Substitutions in a nanobody against a cold shock domain protein

The target is a cold shock domain-containing protein from Chloroflexota.

Target sequence: MSSRLRAVTCQRCGSGFVLTTNYLDLLARRGVKVVVPALCPTCFLATGPLRKERGKVKWFDSRKHYGFIITEEGREIFFHEKQILGDGLDGPKEGQVALFHVRYRVEGPEALNVELTRG

Starting nanobody, numbered sequentially along the chain: QVKLEESGGGLVQAGGSLRLSCAASGSISSINAMGWFRQAPGKEREFVADIFLGGGRTYYADSVKGRFTIYRDNYKNTVYLQMNSLKPEDTAVYYCNAMRFSDGEEYWGQGTQVTVSS

Computed backbone of the complex, before any changes:
């Protein structure tokens, strides 16, 4: 029986990383229970456990495949259609509640792992 | 009112390059993104690329990624589309588009023909 390390993509920085038992142990000690972690060790140690934020879809352009989410604090967060989890056929609609992680880039924040839920 | 004027289209051999320009004038202070769509004969207009005027974020259709580059001149209200490694399937009328994010208002240019011969 063999065990092999897998490369995983960090949802914060986009870098590939290897899922090790040491990192899984670190996550467990910090109360993070996941099958596949969303963050590389560097981003996790810099930001702590990755918790989803809540907002509402402000608008979405199906031709361009992107839109914006607005949080309760008034922040506008860019998201691309490919970050939407699940296979909902209707696409994002204005006012729809969204749960998401935020990735910070030079161009500004971006929503990742977007869950569109019922309002 | 926002007015968009395209230029730079023409006839080019496959593998060649062209640069399109789109100059914006009028009430442009509220425009958040500028970019390009294209329409080949008998097909629907499709998104090509755009650039956010705040922050400079760019977005490309998969069919042009790596071949086309969109950029702007900070001192002019002009956006450019550099098209490299052109293919016959890039033949289309290219339309400049500008968008205001607050209300979704869009503005369109007249279009410029790009023809890529084999």
């Amino acid at each position: 029986m063999s065990s092999r390390l897998r490369a995983v993509t960090c949802q914060r920085c986009g870098s590939g990383f290897v899922l090790t038992t040491n990192y899984l142990d670190l996550l467990a000690r910090r109360g993070v229970k996941v099958v596949v972690p969303a963050l590389c060790p560097t981003c996790f140690l810099a930001t702590g456990p990755l918790r989803k934020e809540r907002g509402k879809v402000k608008w979405f352009d199906s031709r361009k495949h992107y839109g914006f989410i607005i949080t309760e604090e008034g922040r506008e967060i860019f998201f691309h259609e490919k970050q939407i989890l699940g296979d909902g056929l209707d696409g994002p609609k204005e006012g729809q509640v969204a749960l998401f992680h935020v990735r910070y880039r030079v161009e500004g924040p971006e929503a990742l792992n977007v869950e569109l839920t019922r309002g | 009112q926002v007015k968009l004027e395209e230029s730079g289209g023409g006839l080019v051999q496959a593998g060649g390059s062209l640069r399109l320009s789109c100059a914006a004038s009028g009430s442009i202070s509220s425009i958040n993104a500028m970019g390009w769509f294209r329409q080949a004969p008998g097909k629907e207009r499709e998104f090509v690329a755009d650039i956010f005027l705040g922050g400079g974020r760019t977005y490309y259709a998969d069919s042009v990624k790596g071949r086309f580059t969109i950029y702007r001149d900070n001192y002019k209200n002009t956006v450019y589309l550099q098209m490299n490694s052109l293919k016959p399937e890039d033949t289309a009328v290219y339309y400049c588009n500008a968008m205001r994010f607050s209300d979704g208002e869009e503005y369109w240019g007249q279009g410029t023909q790009v023809t890529v011969s084999s």

Every structure and effect on binding described here comes from computation rather than experiment.

The first round tests N97Y in the binder's CDR3, which is predicted to weaken binding greatly. The original asparagine only grazes the target's K64, and with tyrosine no reliable complex is modelled. The ring may be too large for this position, though there are no new contacts to confirm it. The starting design remains the incumbent, the best design so far.

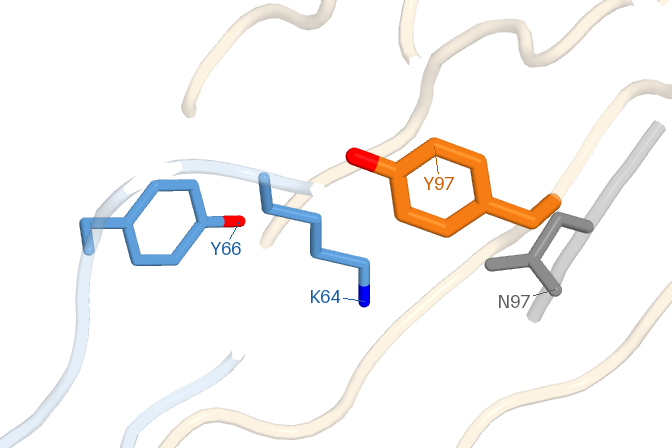
N97Y is shown with target K64 and Y66, with the old side chain gray, the new one orange and target residues blue. Throughout, dashed lines are the polar contacts of just the one model drawn; some don't hold up in repeat predictions, and the text doesn't count them.

Introducing G104L, also in CDR3, raises the binder's predicted affinity. Glycine has no lasting contact with the target, whereas leucine lies against the target's W59, a strand residue already touched by the binder's F101. Covering more of that indole ring with a nonpolar group probably explains the gain. A salt bridge also appears between binder framework residue D62 and target K82. The variant becomes the incumbent.

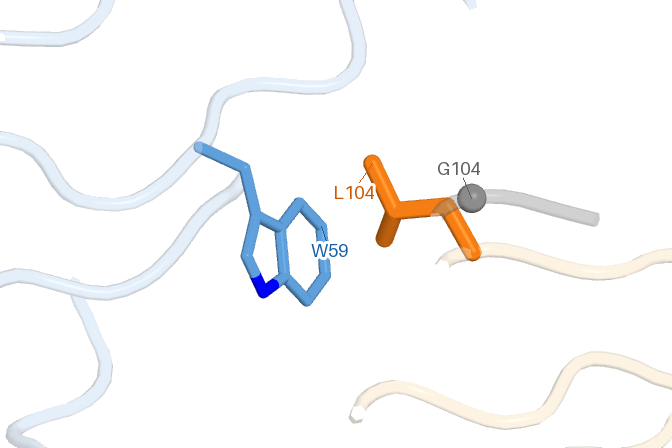
G104L is shown with target W59.

For predicted binding, G55L in CDR2 is inconsequential. Leucine rests against the target's loop residue E107, which glycine only brushes, and the binder's R57 gains a hydrogen bond to the E107 backbone. A charged loop residue may offer leucine little nonpolar surface to bury. The substitution is not kept.

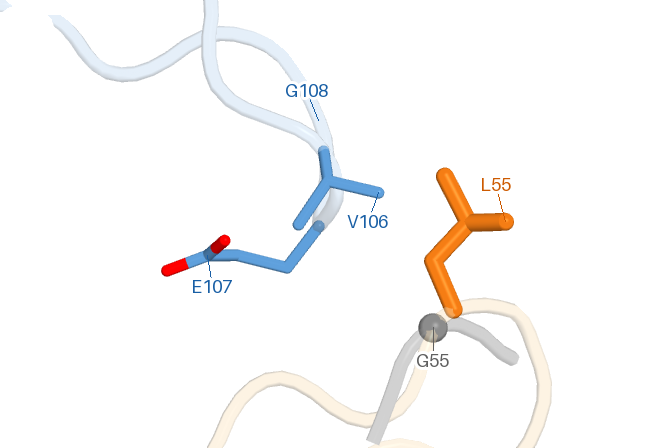
G55L is shown with target V106, E107 and G108.

Round four combines R57Y and Y59W in CDR2 with L104Y, and judged against the incumbent, the variant's modelled hold is far looser. In the incumbent, R57 lies along target F78 and E107 and donates a hydrogen bond to the G108 backbone. The binder's Y59 meets target Y66, F78 and H80, while L104 covers target W59. The variant has no dependable placement. Its new rings may crowd the interface, but none can be singled out, and all are dropped.

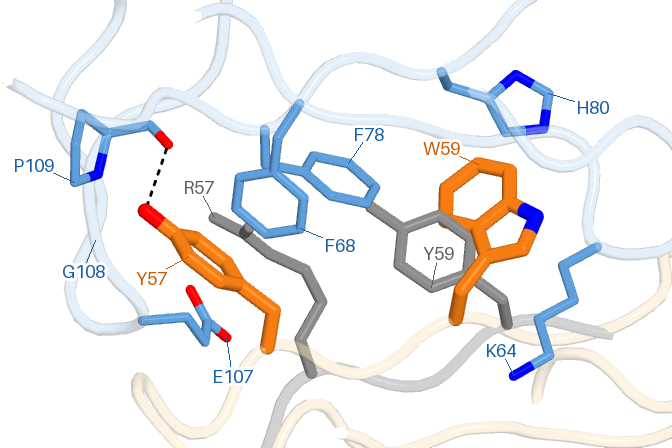
R57Y and Y59W are shown with target K64, F68, F78, H80, E107, G108 and P109.

With N97R, F101L and L104G present in CDR3, the binder's hold is expected to loosen sharply. No convincing complex emerges. The substitutions shrink F101, which spans target W59 and F68, remove the leucine beside W59, and put a positive charge where N97 approaches the target's positive K64. Since the starting design docks with G104, that reversal alone seems an insufficient explanation. The incumbent stands.

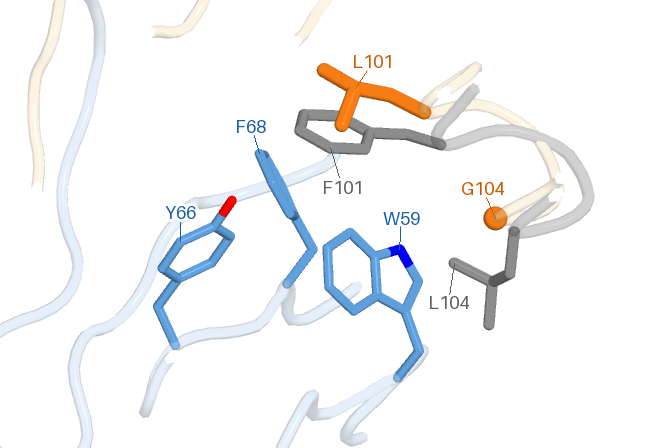
F101L and L104G are shown with target W59, Y66 and F68, with the variant laid onto the earlier design's pose.

In the screen, L104W alone is predicted to weaken binding greatly. Leucine's contact with target W59 gives way to a model with no trustworthy binding mode. Two tryptophans can stack well in principle, but this spot appears to suit a compact aliphatic group better than a rigid double ring. L104 stays.

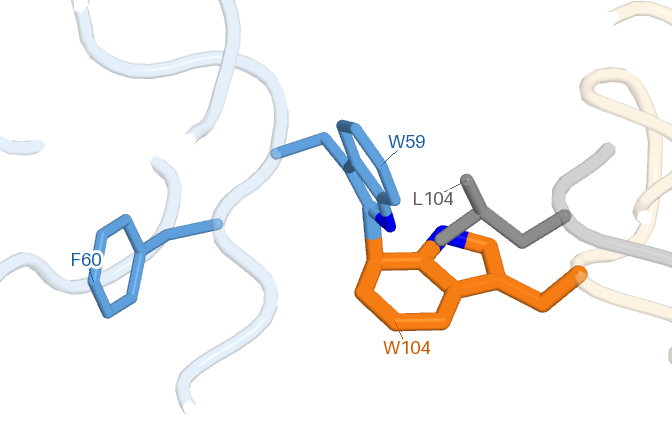
L104W is shown with target W59 and F60.

Introducing Y59H into the binder raises its predicted affinity. Histidine keeps tyrosine's contacts with target Y66 and F78 but no longer reaches H80, and the nearby binder R57 now forms a salt bridge with target E110. The smaller ring may let CDR2 settle more comfortably against the target's strands. Y59H joins G104L in the incumbent.

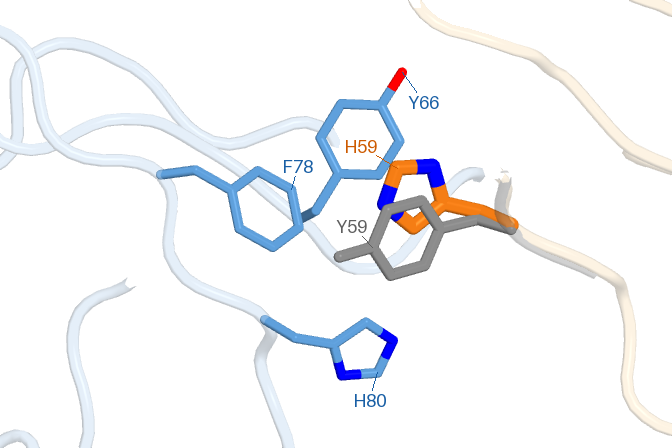
Y59H is shown with target Y66, F78 and H80.

For modelled binding, the combination of G55R, H59F and F101D is very harmful. The nanobody docks in a different way. Its residue 59 leaves target Y66 and F78 for V32 and P49, and residue 101 leaves W59 and F68 to graze L45. Residue 55, formerly beside target E107, ends up near the like-charged R12. An aspartate is a poor partner for aromatic rings, which may contribute, but the three effects cannot be separated. None is retained.

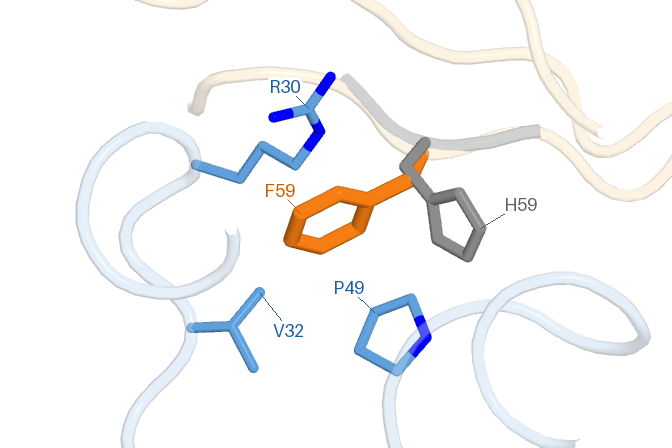
H59F is shown with target R30, V32 and P49, with the old binder laid onto the new pose.

Round nine tests F101E, and judged against the incumbent, the predicted hold is far looser. Phenylalanine sits against target W59 and F68, whereas glutamate finds no stable partner. The binder shifts, so that its F52 loses target F78 and its R57 loses the salt bridge to E110. These distant losses suggest that the F101 ring helps position the whole nanobody, and it is kept.

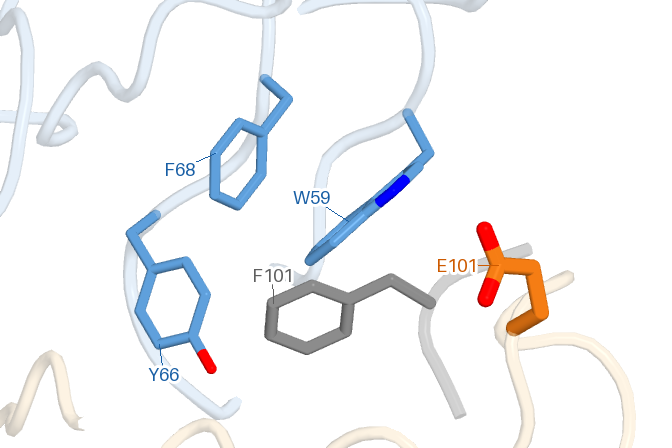
F101E is shown with target W59, Y66 and F68.

When G55L is added again, now alongside H59, the binder's hold is expected to stay about the same. As before, leucine turns a glancing approach to target E107 into direct contact, without an evident benefit. The incumbent keeps its glycine.

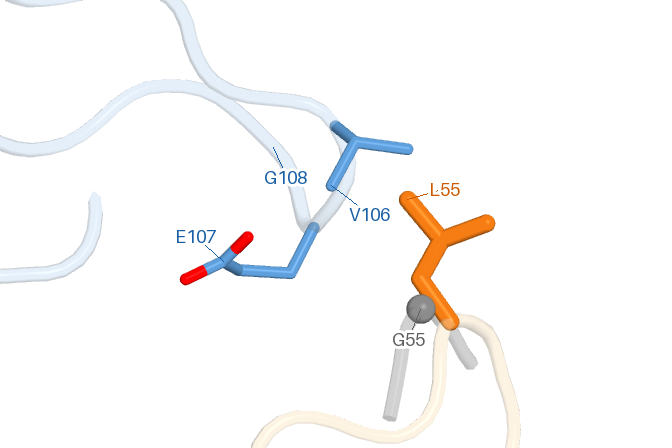
G55L is shown with target V106, E107 and G108.

The screen predicts that D50E, in CDR2, weakens binding. Aspartate forms a salt bridge with target K64 and both touches and hydrogen bonds to Y66. Glutamate preserves all of this and also leans against K64, so the contacts do not explain the decline. Its extra methylene group may have to adopt a strained conformation to reach the same partners. D50 is retained.

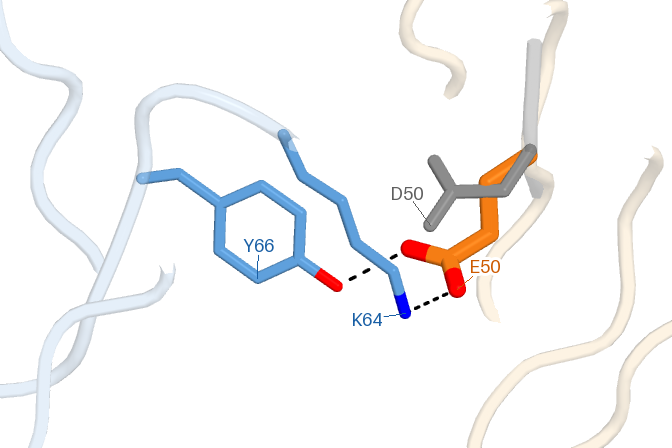
D50E is shown with target K64 and Y66.

Introducing A33G in CDR1 together with F101N and L104F lowers the predicted affinity greatly. The model cannot settle on a complex. A33 only skims target Y66, while F101 and L104 together cover target W59. A small polar group at 101 and a larger ring at 104 echo earlier losses at those positions, although this round isolates neither. The incumbent is unchanged.

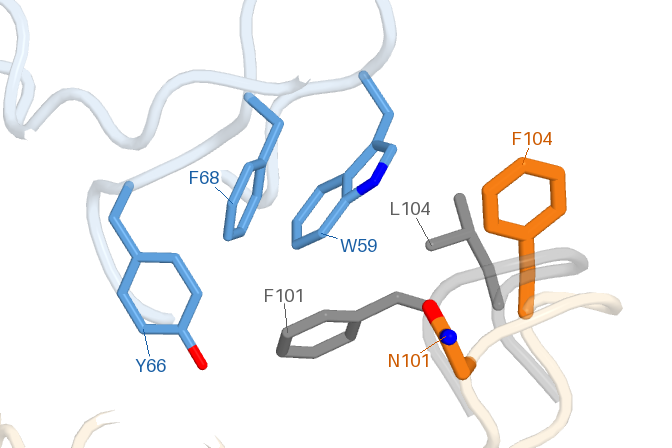
L104F and F101N are shown with target W59, Y66 and F68, with the variant laid onto the earlier design's pose.

For predicted binding, H59W in the binder is very harmful. Tryptophan still touches target Y66 and F78, as histidine does, and reaches H80 as well, so lost contacts are not the cause. Since histidine also outperforms tyrosine, a reasonable inference is that large rings fit awkwardly here. H59 stays.

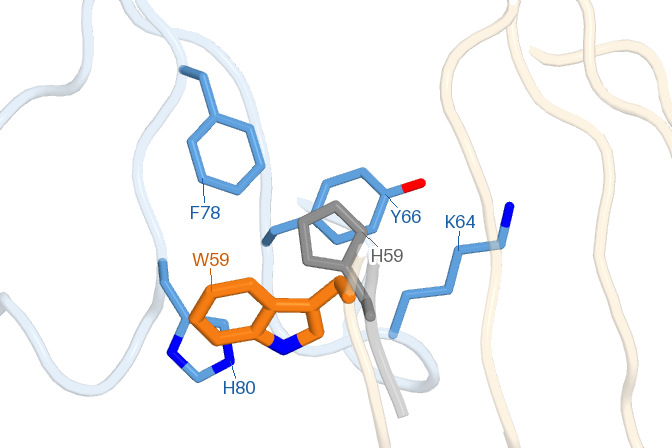
H59W is shown with target K64, Y66, F78 and H80.

Round fourteen combines G55L, H59M and, in CDR3, M99H, and judged against the incumbent, the modelled hold is firmer. L55 rests on target E107, and R57 adds a hydrogen bond to that residue's backbone. The flexible M59 keeps target Y66 and F78 and extends to H80. Where M99 only skirts target D61, R63 and K64, H99 hydrogen bonds to K64. The binder's E106 also ceases to sit close to the like-charged target D61.

Because G55L alone is neutral in earlier rounds, the gain probably involves M59, H99 or both, but their shares are unknown. All three enter the incumbent.

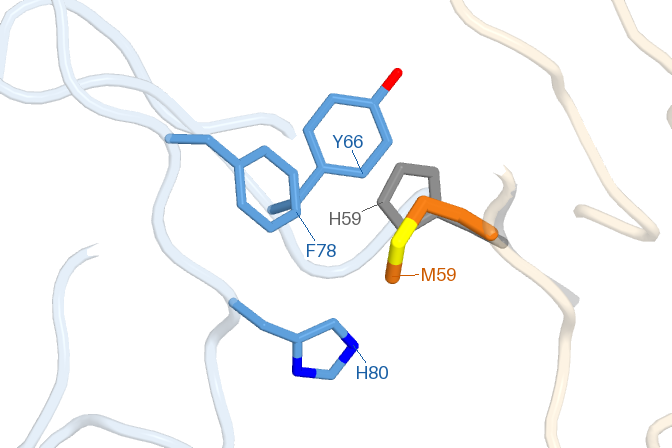
H59M is shown with target Y66, F78 and H80.

With R57W, H99Q and L104D present, the binder's hold is expected to loosen greatly. Tryptophan touches target F78, R105, E107 and E110, but gives up arginine's salt bridge to E110 and its hydrogen bonds to the backbone of E107, G108 and P109. Q99 preserves the hydrogen bond to target K64, while D104 lets go of W59. Elsewhere, binder F52 loses target Y66 and F78 and L55 loses E107, although D50 draws against K64. The changes at 57 and 104 are the likelier causes, and the variant is set aside.

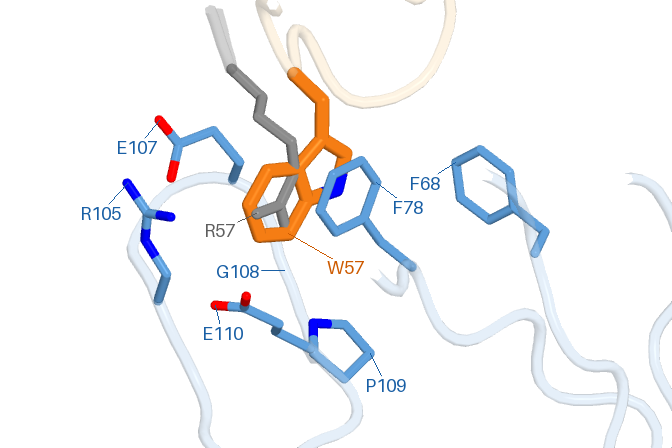
R57W is shown with target F68, F78, R105, E107, G108, P109 and E110.

In the screen, D50K, L55F and L104N together are predicted to weaken binding severely. No credible complex is found. Lysine puts a positive charge where D50 pairs with target K64, phenylalanine adds bulk beside E107, and asparagine replaces the nonpolar cover on W59. Charge repulsion is a plausible cause, though it is not tested alone. The incumbent remains.

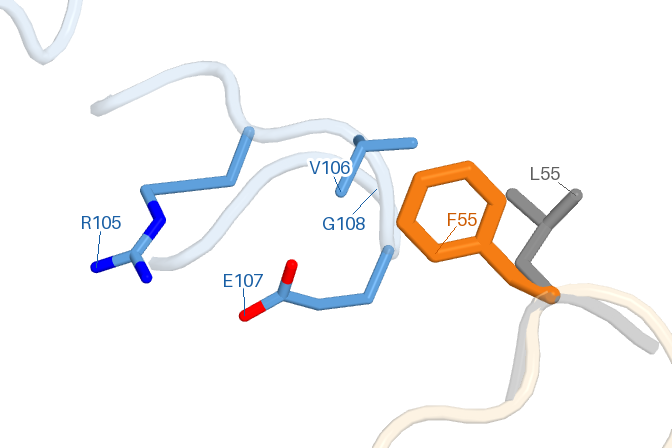
L55F is shown with target R105, V106, E107 and G108, with the variant laid onto the earlier design's pose.

Introducing M59Y, which restores the binder's original residue, lowers its predicted affinity. Methionine lies across target Y66, F78 and H80. Tyrosine in this setting touches and hydrogen bonds to H80 but loses Y66 and F78. The new bond apparently cannot make up for the lost packing, again suggesting a poor fit for large rings. M59 is kept.

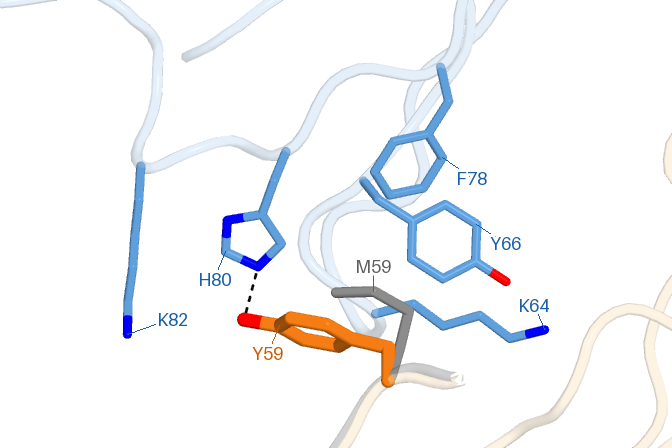
M59Y is shown with target K64, Y66, F78, H80 and K82.

For modelled binding, the CDR3 combination of H99N, F101L and E106D is very harmful. N99 only grazes target K64, without histidine's hydrogen bond. L101 still meets target W59 but falls short of F68, while D106 preserves the salt bridge to target R63. The smaller side chains at 99 and 101 seem the likelier explanation, though neither is isolated. None is carried forward.

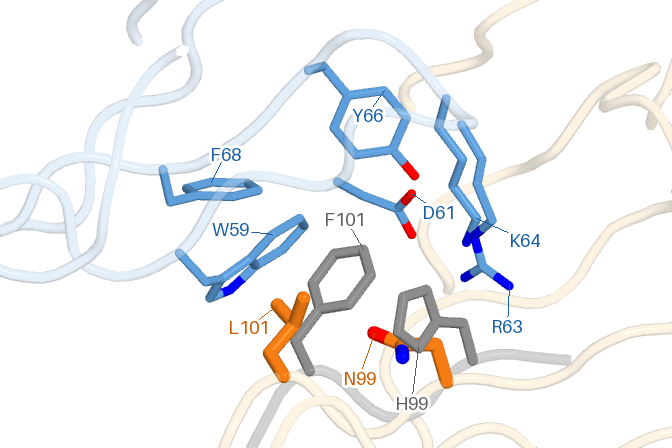
F101L and H99N are shown with target W59, D61, R63, K64, Y66 and F68.

The best design overall is the one from round fourteen, which differs from the start by G55L, Y59M, M99H and G104L. It is predicted to bind far better than the starting nanobody, and its interface is modelled with confidence.

Final sequence: QVKLEESGGGLVQAGGSLRLSCAASGSISSINAMGWFRQAPGKEREFVADIFLGLGRTMYADSVKGRFTIYRDNYKNTVYLQMNSLKPEDTAVYYCNAHRFSDLEEYWGQGTQVTVSS

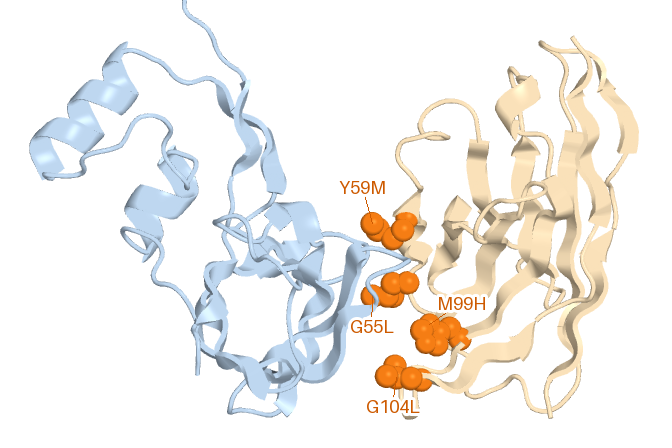
The whole final complex is shown with the target pale blue, the binder pale orange and the side chains that differ from the start as orange spheres.

The predictions favor a binder that covers the target's aromatic strand residues with nonpolar side chains of the right size. Target W59 and F68 are served by phenylalanine at binder position 101, with leucine at 104 adding cover on W59. Target Y66, F68 and F78 meet the binder's F52, which is never varied. At binder position 59, facing Y66, F78 and H80, methionine and histidine each do better than tyrosine.

Around this patch, the predictions favor complementary polar groups. Target K64 pairs with a short acidic side chain at binder position 50 and hydrogen bonds to H99, with framework residues F37 and F47 alongside. Arginine at binder position 57 engages the backbone of target E107 to P109 and the charge of E110. Binder E106 and D62 pair with target R63 and K82, although binder K65 also lies near the like-charged K82. Leucine at binder position 55 is tolerated but brings no gain alone.

The single substitutions argue against tryptophan at binder positions 59 and 104, tyrosine at 97, and glutamate at 50 or 101. Replacing R57, reversing the charge at 50 and making 104 polar also look unfavorable, though only in combinations. On this surface, the fit of a side chain appears to matter more than how many target residues it touches.